# Editing a minibinder against an MPN domain-containing protein

The surface covered by the binder was mostly helical, a patch of leucines bordered by arginines. It belonged to our target, an MPN domain-containing protein from Actinomycetota.

The target sequence, possibly one domain of the protein: MSTTPTTPATPTPPTSPTTPTPPATPTPPATPTPPTSPAVPAGACCRDCAVAGARTLDTEPAARRLQVRRPEDAVGVVAPLLAQRDREHCALLALDRKHRRLALLIVSVGTADHTFMRPREIYRDALLAGASAVVVAHNHPSGDCTPSADDRQVTRRIAEGGELLGVELLDHLVVGDAHQWTSLARLGVC

The starting minibinder, 66 residues long: MGFDARSPDDLEFLIEFLEDFREIVEEMRARGIDAPRARELSRIFERFKRRYRPEYERYRERRRRQ

Modelled complex:
């Protein structure tokens, strides 16, 4: 520290830069340098980006990660991802043995024929995330969250696939908008 | 794992699913993910293939033609 005024210098010499004041800014940015690439977990900017950008591994300590005990817990994270999209999207919430979130992903974007919710695509990502359980969700762009007959049938297929793979399907949520949703587990479908 | 064919479509679904699942287990092994589960699932696959071998072979034959 050479700020000794004993030097007739003027004004207090700038404090030694080694006083690293408070980090200029909380650099929250883990790395949000969005590569604009498909790996960015941003709010959906387009269909392709939504599929890639929704893959998020939870980095918080396990004790703080979302734990799914009721459909409302899962809705709180999947509905913001799915609401108000212009096409059907299928989301996978991958969970560990205590039902804490491991990952949240958009696994497919649908067409009118409903083939977009295939157990293969769901469980590939679930297994690669190390999940012991999953919640699957999709939206109806109309805002009507009434499950169709096809929704019920595909839910049974997804549940059967989970039994074969040792990955429990906890629920299938149909999202109309942020506050209108239906749990197929509560309807006894899965 | 219980394989229970509740309808003719159940058997076709299970065969297609098992074939897709074999590819997933291979990817898990190639990437070093969850080796105990990958081994258990491989055993389940072989058991099912033995139990339903004629149906599995017909499925594979149809796939090759398409």
């Amino acid at each position: 520290m050479s700020t000794t005024p004993t030097t007739p210098a003027t004004p207090t010499p700038p404090t030694s830069p080694t006083t690293p004041t408070p980090p200029a800014t909380p650099t929250p940015p883990a790395t949000p340098t969005p590569p604009t690439s498909p790996a960015v977990p941003a709010g959906a900017c387009c269909r392709d980006c939504a599929v890639a950008g929704a893959r998020t591994l939870d980095t918080e300590p396990a004790a703080r990660r979302l734990q799914v005990r009721r459909p409302e817990d899962a809705v709180g994270v999947v509905a913001p991802l799915l609401a108000q999209r212009d096409r059907e999207h299928c989301a996978l919430l991958a969970l560990d043995r205590k039902h804490r979130r491991l990952a949240l992903l958009i696994v497919s974007v649908g067409t009118a024929d409903h083939t977009f919710m295939r157990p293969r695509e769901i469980y590939r990502d679930a297994l690669l995330a190390g999940a012991s359980a999953v919640v699957v969700a999709h939206n109806h762009p109309s805002g009507d969250c009434t499950p169709s007959a096809d929704d019920r049938q595909v839910t049974r297929r997804i549940a059967e696939g989970g039994e074969l793979l040792g990955v429990e399907l906890l629920d299938h949520l149909v999202v109309g908008d942020a506050h209108q949703w239906t749990s197929l587990a509560r309807l006894g479908v899965c | 794992m219980g394989f229970d064919a509740r309808s003719p479509d159940d058997l076709e679904f299970l065969i297609e699913f098992l074939e897709d699942f074999r590819e997933i287990v291979e990817e898990m092994r190639a990437r070093g993910i969850d080796a105990p589960r990958a081994r258990e699932l491989s055993r389940i696959f072989e058991r099912f293939k033995r139990r339903y071998r004629p149906e599995y072979e017909r499925y594979r034959e149809r796939r090759r033609r398409q």

Structures and outcomes alike were computed rather than measured, with each edit judged by how a model rated the predicted interface. Each mutant was made from, and compared with, the best design so far, the incumbent. Residues belong to the binder unless marked as the target's.

## F13->E/D20->Q/F21->L

F13->E/D20->Q/F21->L left predicted affinity about level. In the first helix, position 13 traded packing against target P119 and R157 for a salt bridge to the latter. Q20 still touched target R120 but lacked the charge for a salt bridge, and L21 kept target L165 while losing L127. Gains and losses may have cancelled.

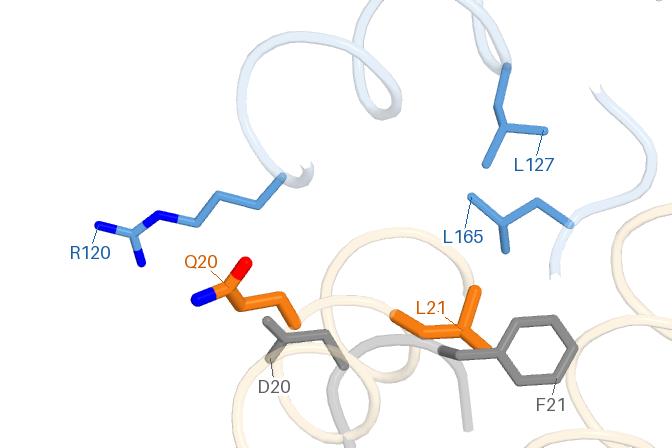
F21->L and D20->Q beside target R120, L127 and L165, with old side chains gray, new ones orange and target residues blue. Here and below, any dashes link polar atoms that lie close in one sampled model; the discussion ignores those that don't recur across predictions.

## I24->R/M28->A

With I24->R/M28->A, predicted affinity fell sharply. Both original side chains had rested on target L127, and I24 also on target R124. The mutant could not be placed reliably, so its contacts were unknown. Plausibly, it suffered from losing hydrophobic surface and bringing a positive charge near an arginine.

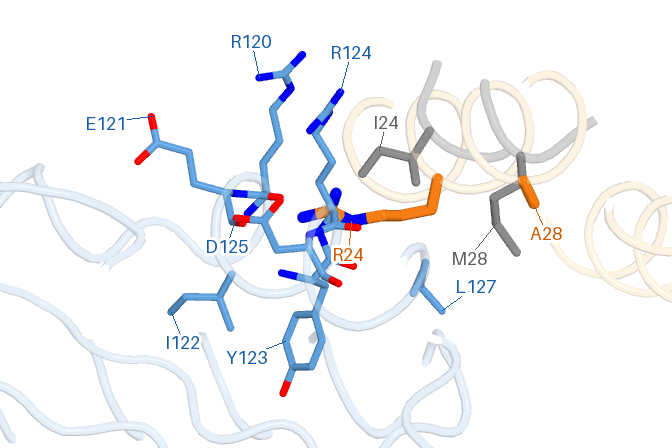
I24->R/M28->A laid onto the incumbent's pose, with target R120, E121, I122, Y123, R124, D125 and L127.

## I24->H/E27->D/R37->K

I24->H/E27->D/R37->K was a poorer predicted binder. It sat differently, with H24 leaving target R124 and L127 for target L128 and a hydrogen bond to target D48. D27 made no lasting contact. In the second helix, K37 lost the arginine's contact with target L127 and its hydrogen bond to the backbone of target A131. Any of these edits could have been responsible.

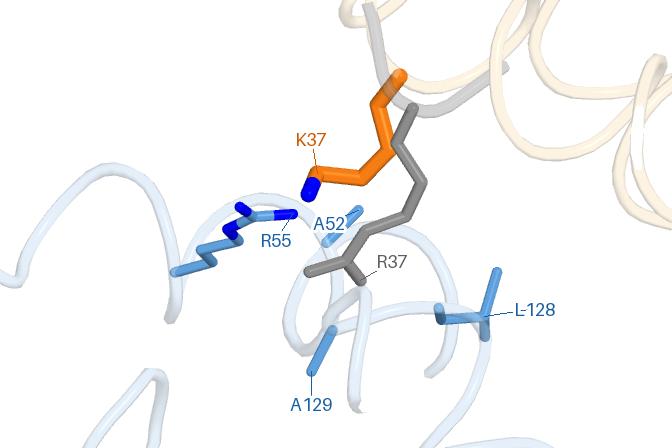
R37->K near target A52, R55, L128 and A129, with the incumbent laid onto the new pose.

## F13->Y/D20->S/I33->L

F13->Y/D20->S/I33->L roughly tied in the prediction. Y13 only grazed target P119 and R157, the loop residue L33 loosened on target L128, and S20 touched target R120 without a salt bridge. These lighter contacts carried no evident cost, but the incumbent stayed.

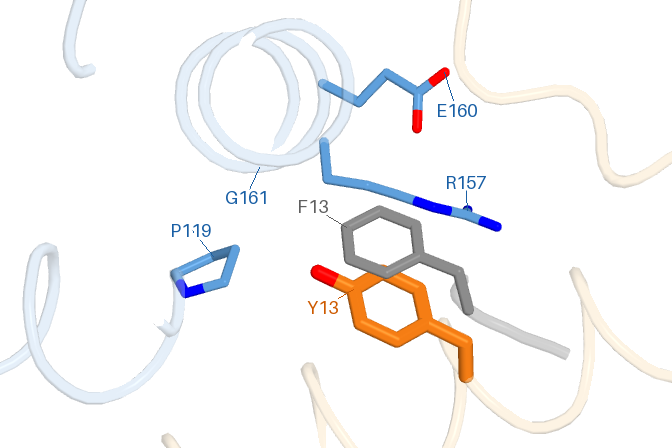
F13->Y beside target P119, R157, E160 and G161.

## M1->S/D20->A

Predicted affinity hardly moved with M1->S/D20->A. Position 1 had no stable contact before or after, while alanine kept touching target R120 without pairing with its charge. The D20 salt bridge had now been removed three ways and appeared dispensable.

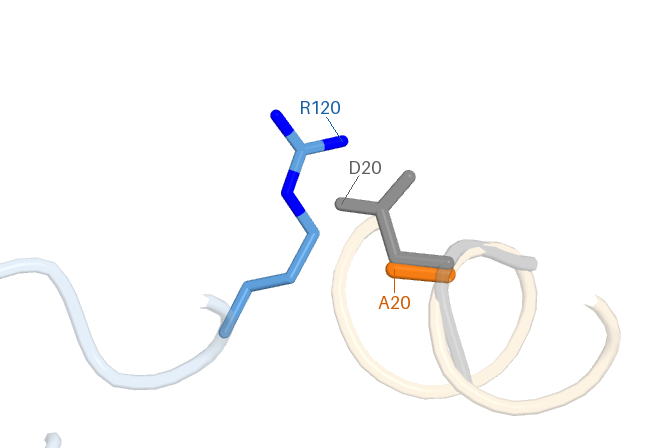
D20->A beside target R120, with the incumbent laid onto the new pose.

## F13->W/F45->Y/R47->A

F13->W/F45->Y/R47->A came out ahead in the prediction and became the incumbent. Where phenylalanine had met target P119 and R157, the broader tryptophan ring lay across target R157, E160 and G161. Meanwhile, F21 lost target L127. Positions 45 and 47 had no steady partner on the target, which made W13 the likeliest contributor, although it was not tested alone.

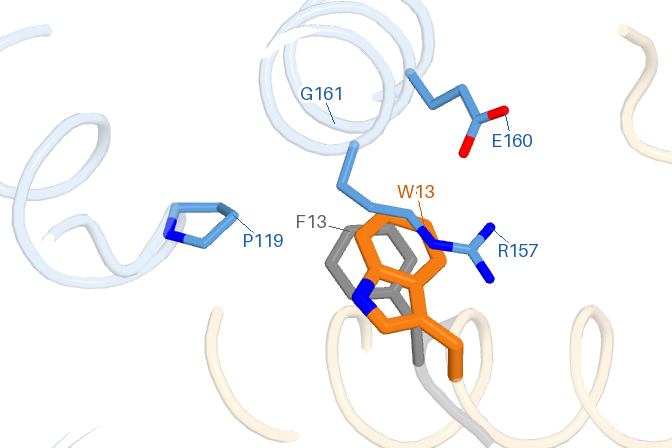
F13->W beside target P119, R157, E160 and G161.

## D20->G/F48->L

Predicted affinity rose with D20->G/F48->L, and both edits were carried forward. D20 had still leaned on target R120, whereas glycine merely brushed it. L48 met target L164, as phenylalanine had. These contacts did not explain the gain.

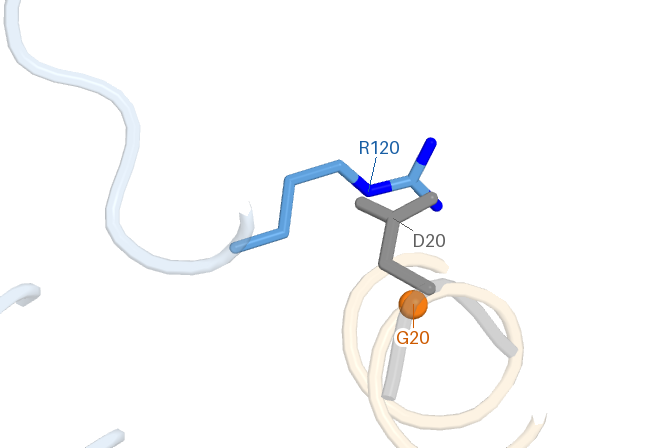
D20->G beside target R120.

## L14->I/I24->T/L48->K

L14->I/I24->T/L48->K performed much like the incumbent in silico and was not kept. Position 14 lost a faint contact with target L164, which K48 still reached, presumably through its hydrocarbon stem. T24 held target R124 and L127 but lost Y123. Elsewhere, W13 exchanged target E160 for P119, and a new salt bridge from E16 to target R120 may have offset the losses.

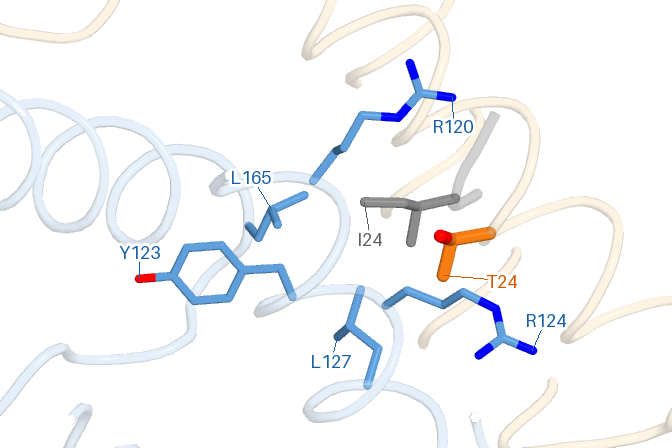
I24->T among target R120, Y123, R124, L127 and L165.

## D10->Q/W13->E

D10->Q/W13->E came out behind in the prediction. Q10 lost the salt bridge to target R157. E13 formed its own, but gave up the ring's contacts with target E160, G161 and L164. Glutamate had earlier been tolerated in place of phenylalanine, so the cost here may have reflected tryptophan's wider coverage, the loss of D10, or both.

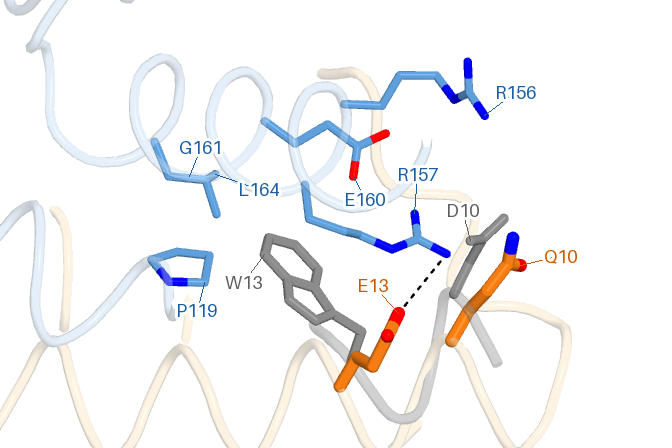
W13->E and D10->Q with target P119, R156, R157, E160, G161 and L164.

## L41->V/L48->K

L41->V/L48->K was a far poorer predicted binder. V41 still met target L127 and L165, while K48 only skimmed target L164. F21 also lost that leucine, and E23 lost its salt bridge to target R120, although W13 and F17 gained contacts. Since L48->K had been tolerated in other company, suspicion fell on valine, which is shorter than leucine and less suited to a helix.

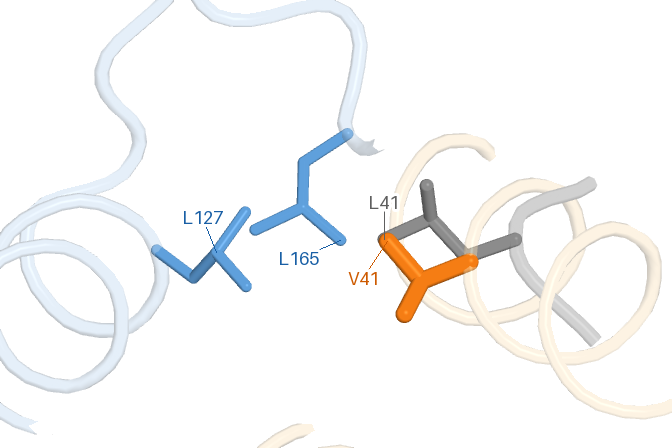
L41->V beside target L127 and L165.

## D10->Y/E16->H/F17->L

Predicted affinity decreased steeply with D10->Y/E16->H/F17->L. F17 had nestled among target P119, G161, L164 and L165, whereas leucine made only glancing contacts. Y10 replaced the salt bridge to target R157 with packing, and H16 lost a light touch on target R120. The smaller residue at 17 probably underfilled its site, though the lost charges could also have mattered.

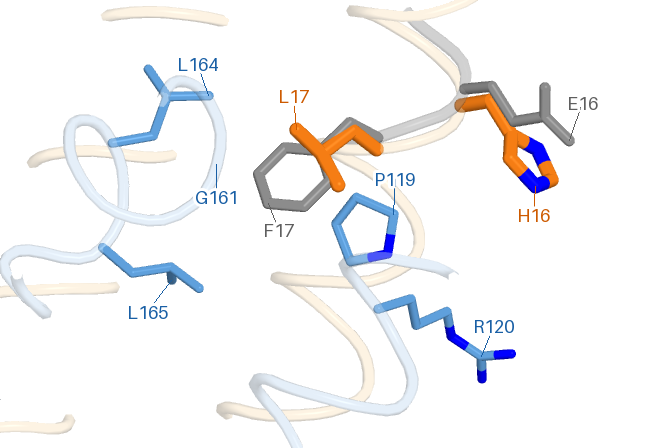
F17->L and E16->H with target P119, R120, G161, L164 and L165.

## D9->E/F17->L/E23->L

D9->E/F17->L/E23->L underperformed in silico by a wide margin. Position 9 stayed at the fringe of target R157, L17 packed only against target L164, and L23 lost the salt bridge to target R120. Two large setbacks now shared F17->L, suggesting that the aromatic ring mattered, though neither isolated it.

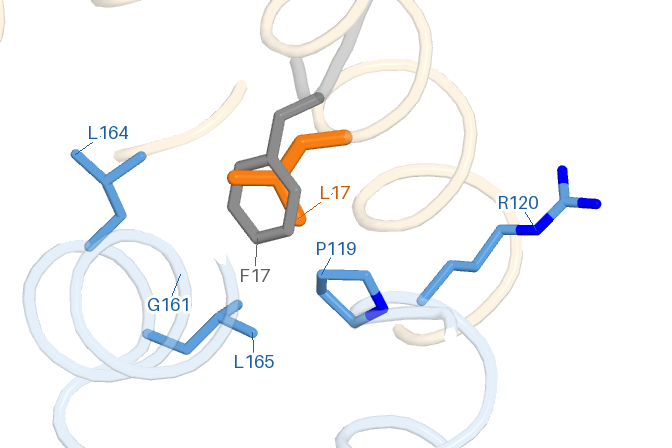
F17->L among target P119, R120, G161, L164 and L165.

## R6->I/E16->P

With R6->I/E16->P, predicted affinity fell. I6, in a loop, gained slight contact with target L164, while position 16 lost its brush with target R120. W13 gained a hydrogen bond to target E160, but D10 also came near that like charge. Proline lacks the backbone hydrogen that a helix uses, so it may have distorted the first helix.

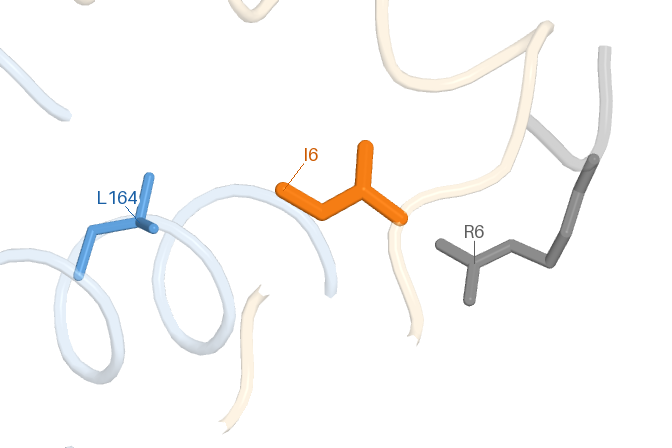
R6->I beside target L164, with the incumbent laid onto the new pose.

## E23->R/I24->L/E27->H

E23->R/I24->L/E27->H finished far behind in the prediction. The glutamates had paired with target R120 and R124. Now R23 put a positive charge beside target R120, and H27 lay against target D48. The binder shifted, with L24 exchanging target Y123 for L128. Lost charge complementarity seemed a likely cause, though the change of shape at 24 could have contributed.

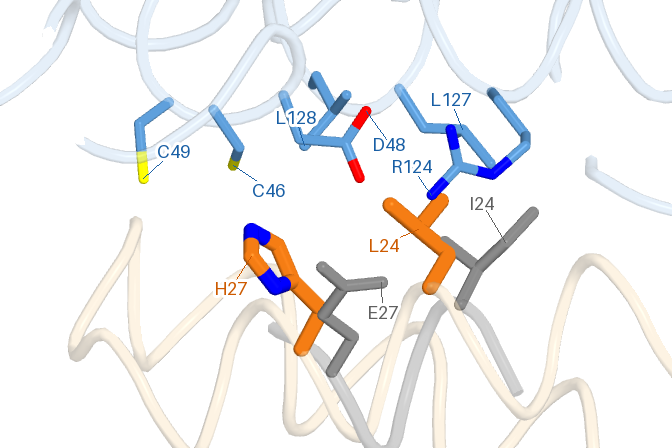
I24->L and E27->H with target C46, D48, C49, R124, L127 and L128, the incumbent laid onto the new pose.

## I33->V/K49->R/E55->R

I33->V/K49->R/E55->R outperformed the incumbent in silico and replaced it. Isoleucine had only grazed target L127 and L128, whereas valine settled against the latter. Nearby, R31 gained contact with the same leucine and a salt bridge to target D48, while L48 left target L164. Binder positions 49 and 55 made no steady target contact. A better-seated loop was one possible explanation, but the edits were not separated.

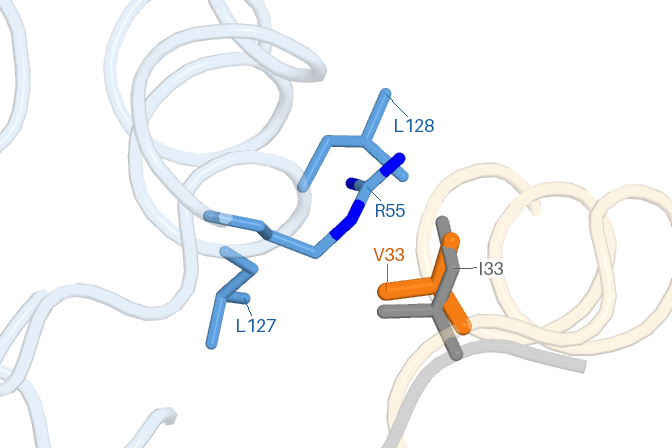
I33->V beside target R55, L127 and L128.

## D10->E/I24->T/D34->N

Predicted affinity decreased with D10->E/I24->T/D34->N. Despite keeping its charge, E10 lost the salt bridge to target R157. T24 again lost target Y123, and N34 just reached target G130. F17 and L48 gained contacts as F21, E27 and R37 lost some. Because I24->T had been tolerated before, side-chain length at 10 may have mattered, or threonine may have lacked its earlier compensation.

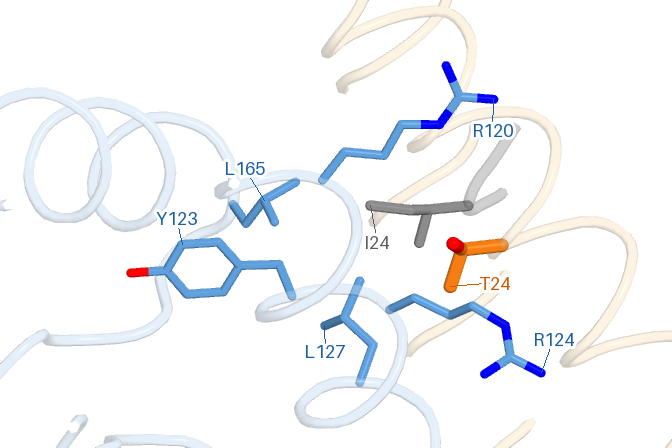
I24->T among target R120, Y123, R124, L127 and L165.

## The edits carried forward

The best design combined F13->W/F45->Y/R47->A, D20->G/F48->L and I33->V/K49->R/E55->R. It was a far better predicted binder than the start, with a confidently modelled interface.

Its sequence: MGFDARSPDDLEWLIEFLEGFREIVEEMRARGVDAPRARELSRIYEALRRRYRPRYERYRERRRRQ

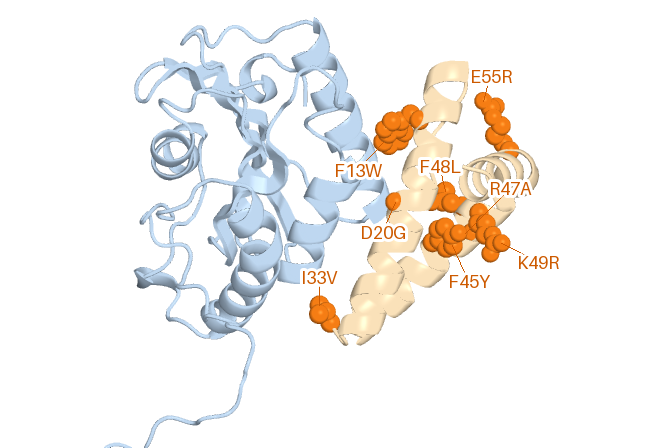
The final complex, with the target pale blue, the binder pale orange and side chains that differ from the start as orange spheres.

## What this target wanted

The predictions favored a hydrophobic center with large aromatics: W13 across target R157, E160, G161 and L164, and F17 among target P119, G161, L164 and L165. Alongside them, F21 covered target L164 and L165, I24 met target Y123, R124 and L127, L41 spanned target L127 and L165, and the compact V33 rested on target L128.

Around that center, they favored complementary charges, with D10, E23 and E27 facing target R157, R120 and R124 respectively, and R31 facing target D48. R37 added hydrogen bonds to the backbone of target A131 and G166. Position 20 needed no acid.

Since edits always came in groups, the warnings remained inferences. The predictions disfavored designs that shrank F17 or L41, put arginine at 23 or 24, replaced D10 or E27, or placed proline within the first helix.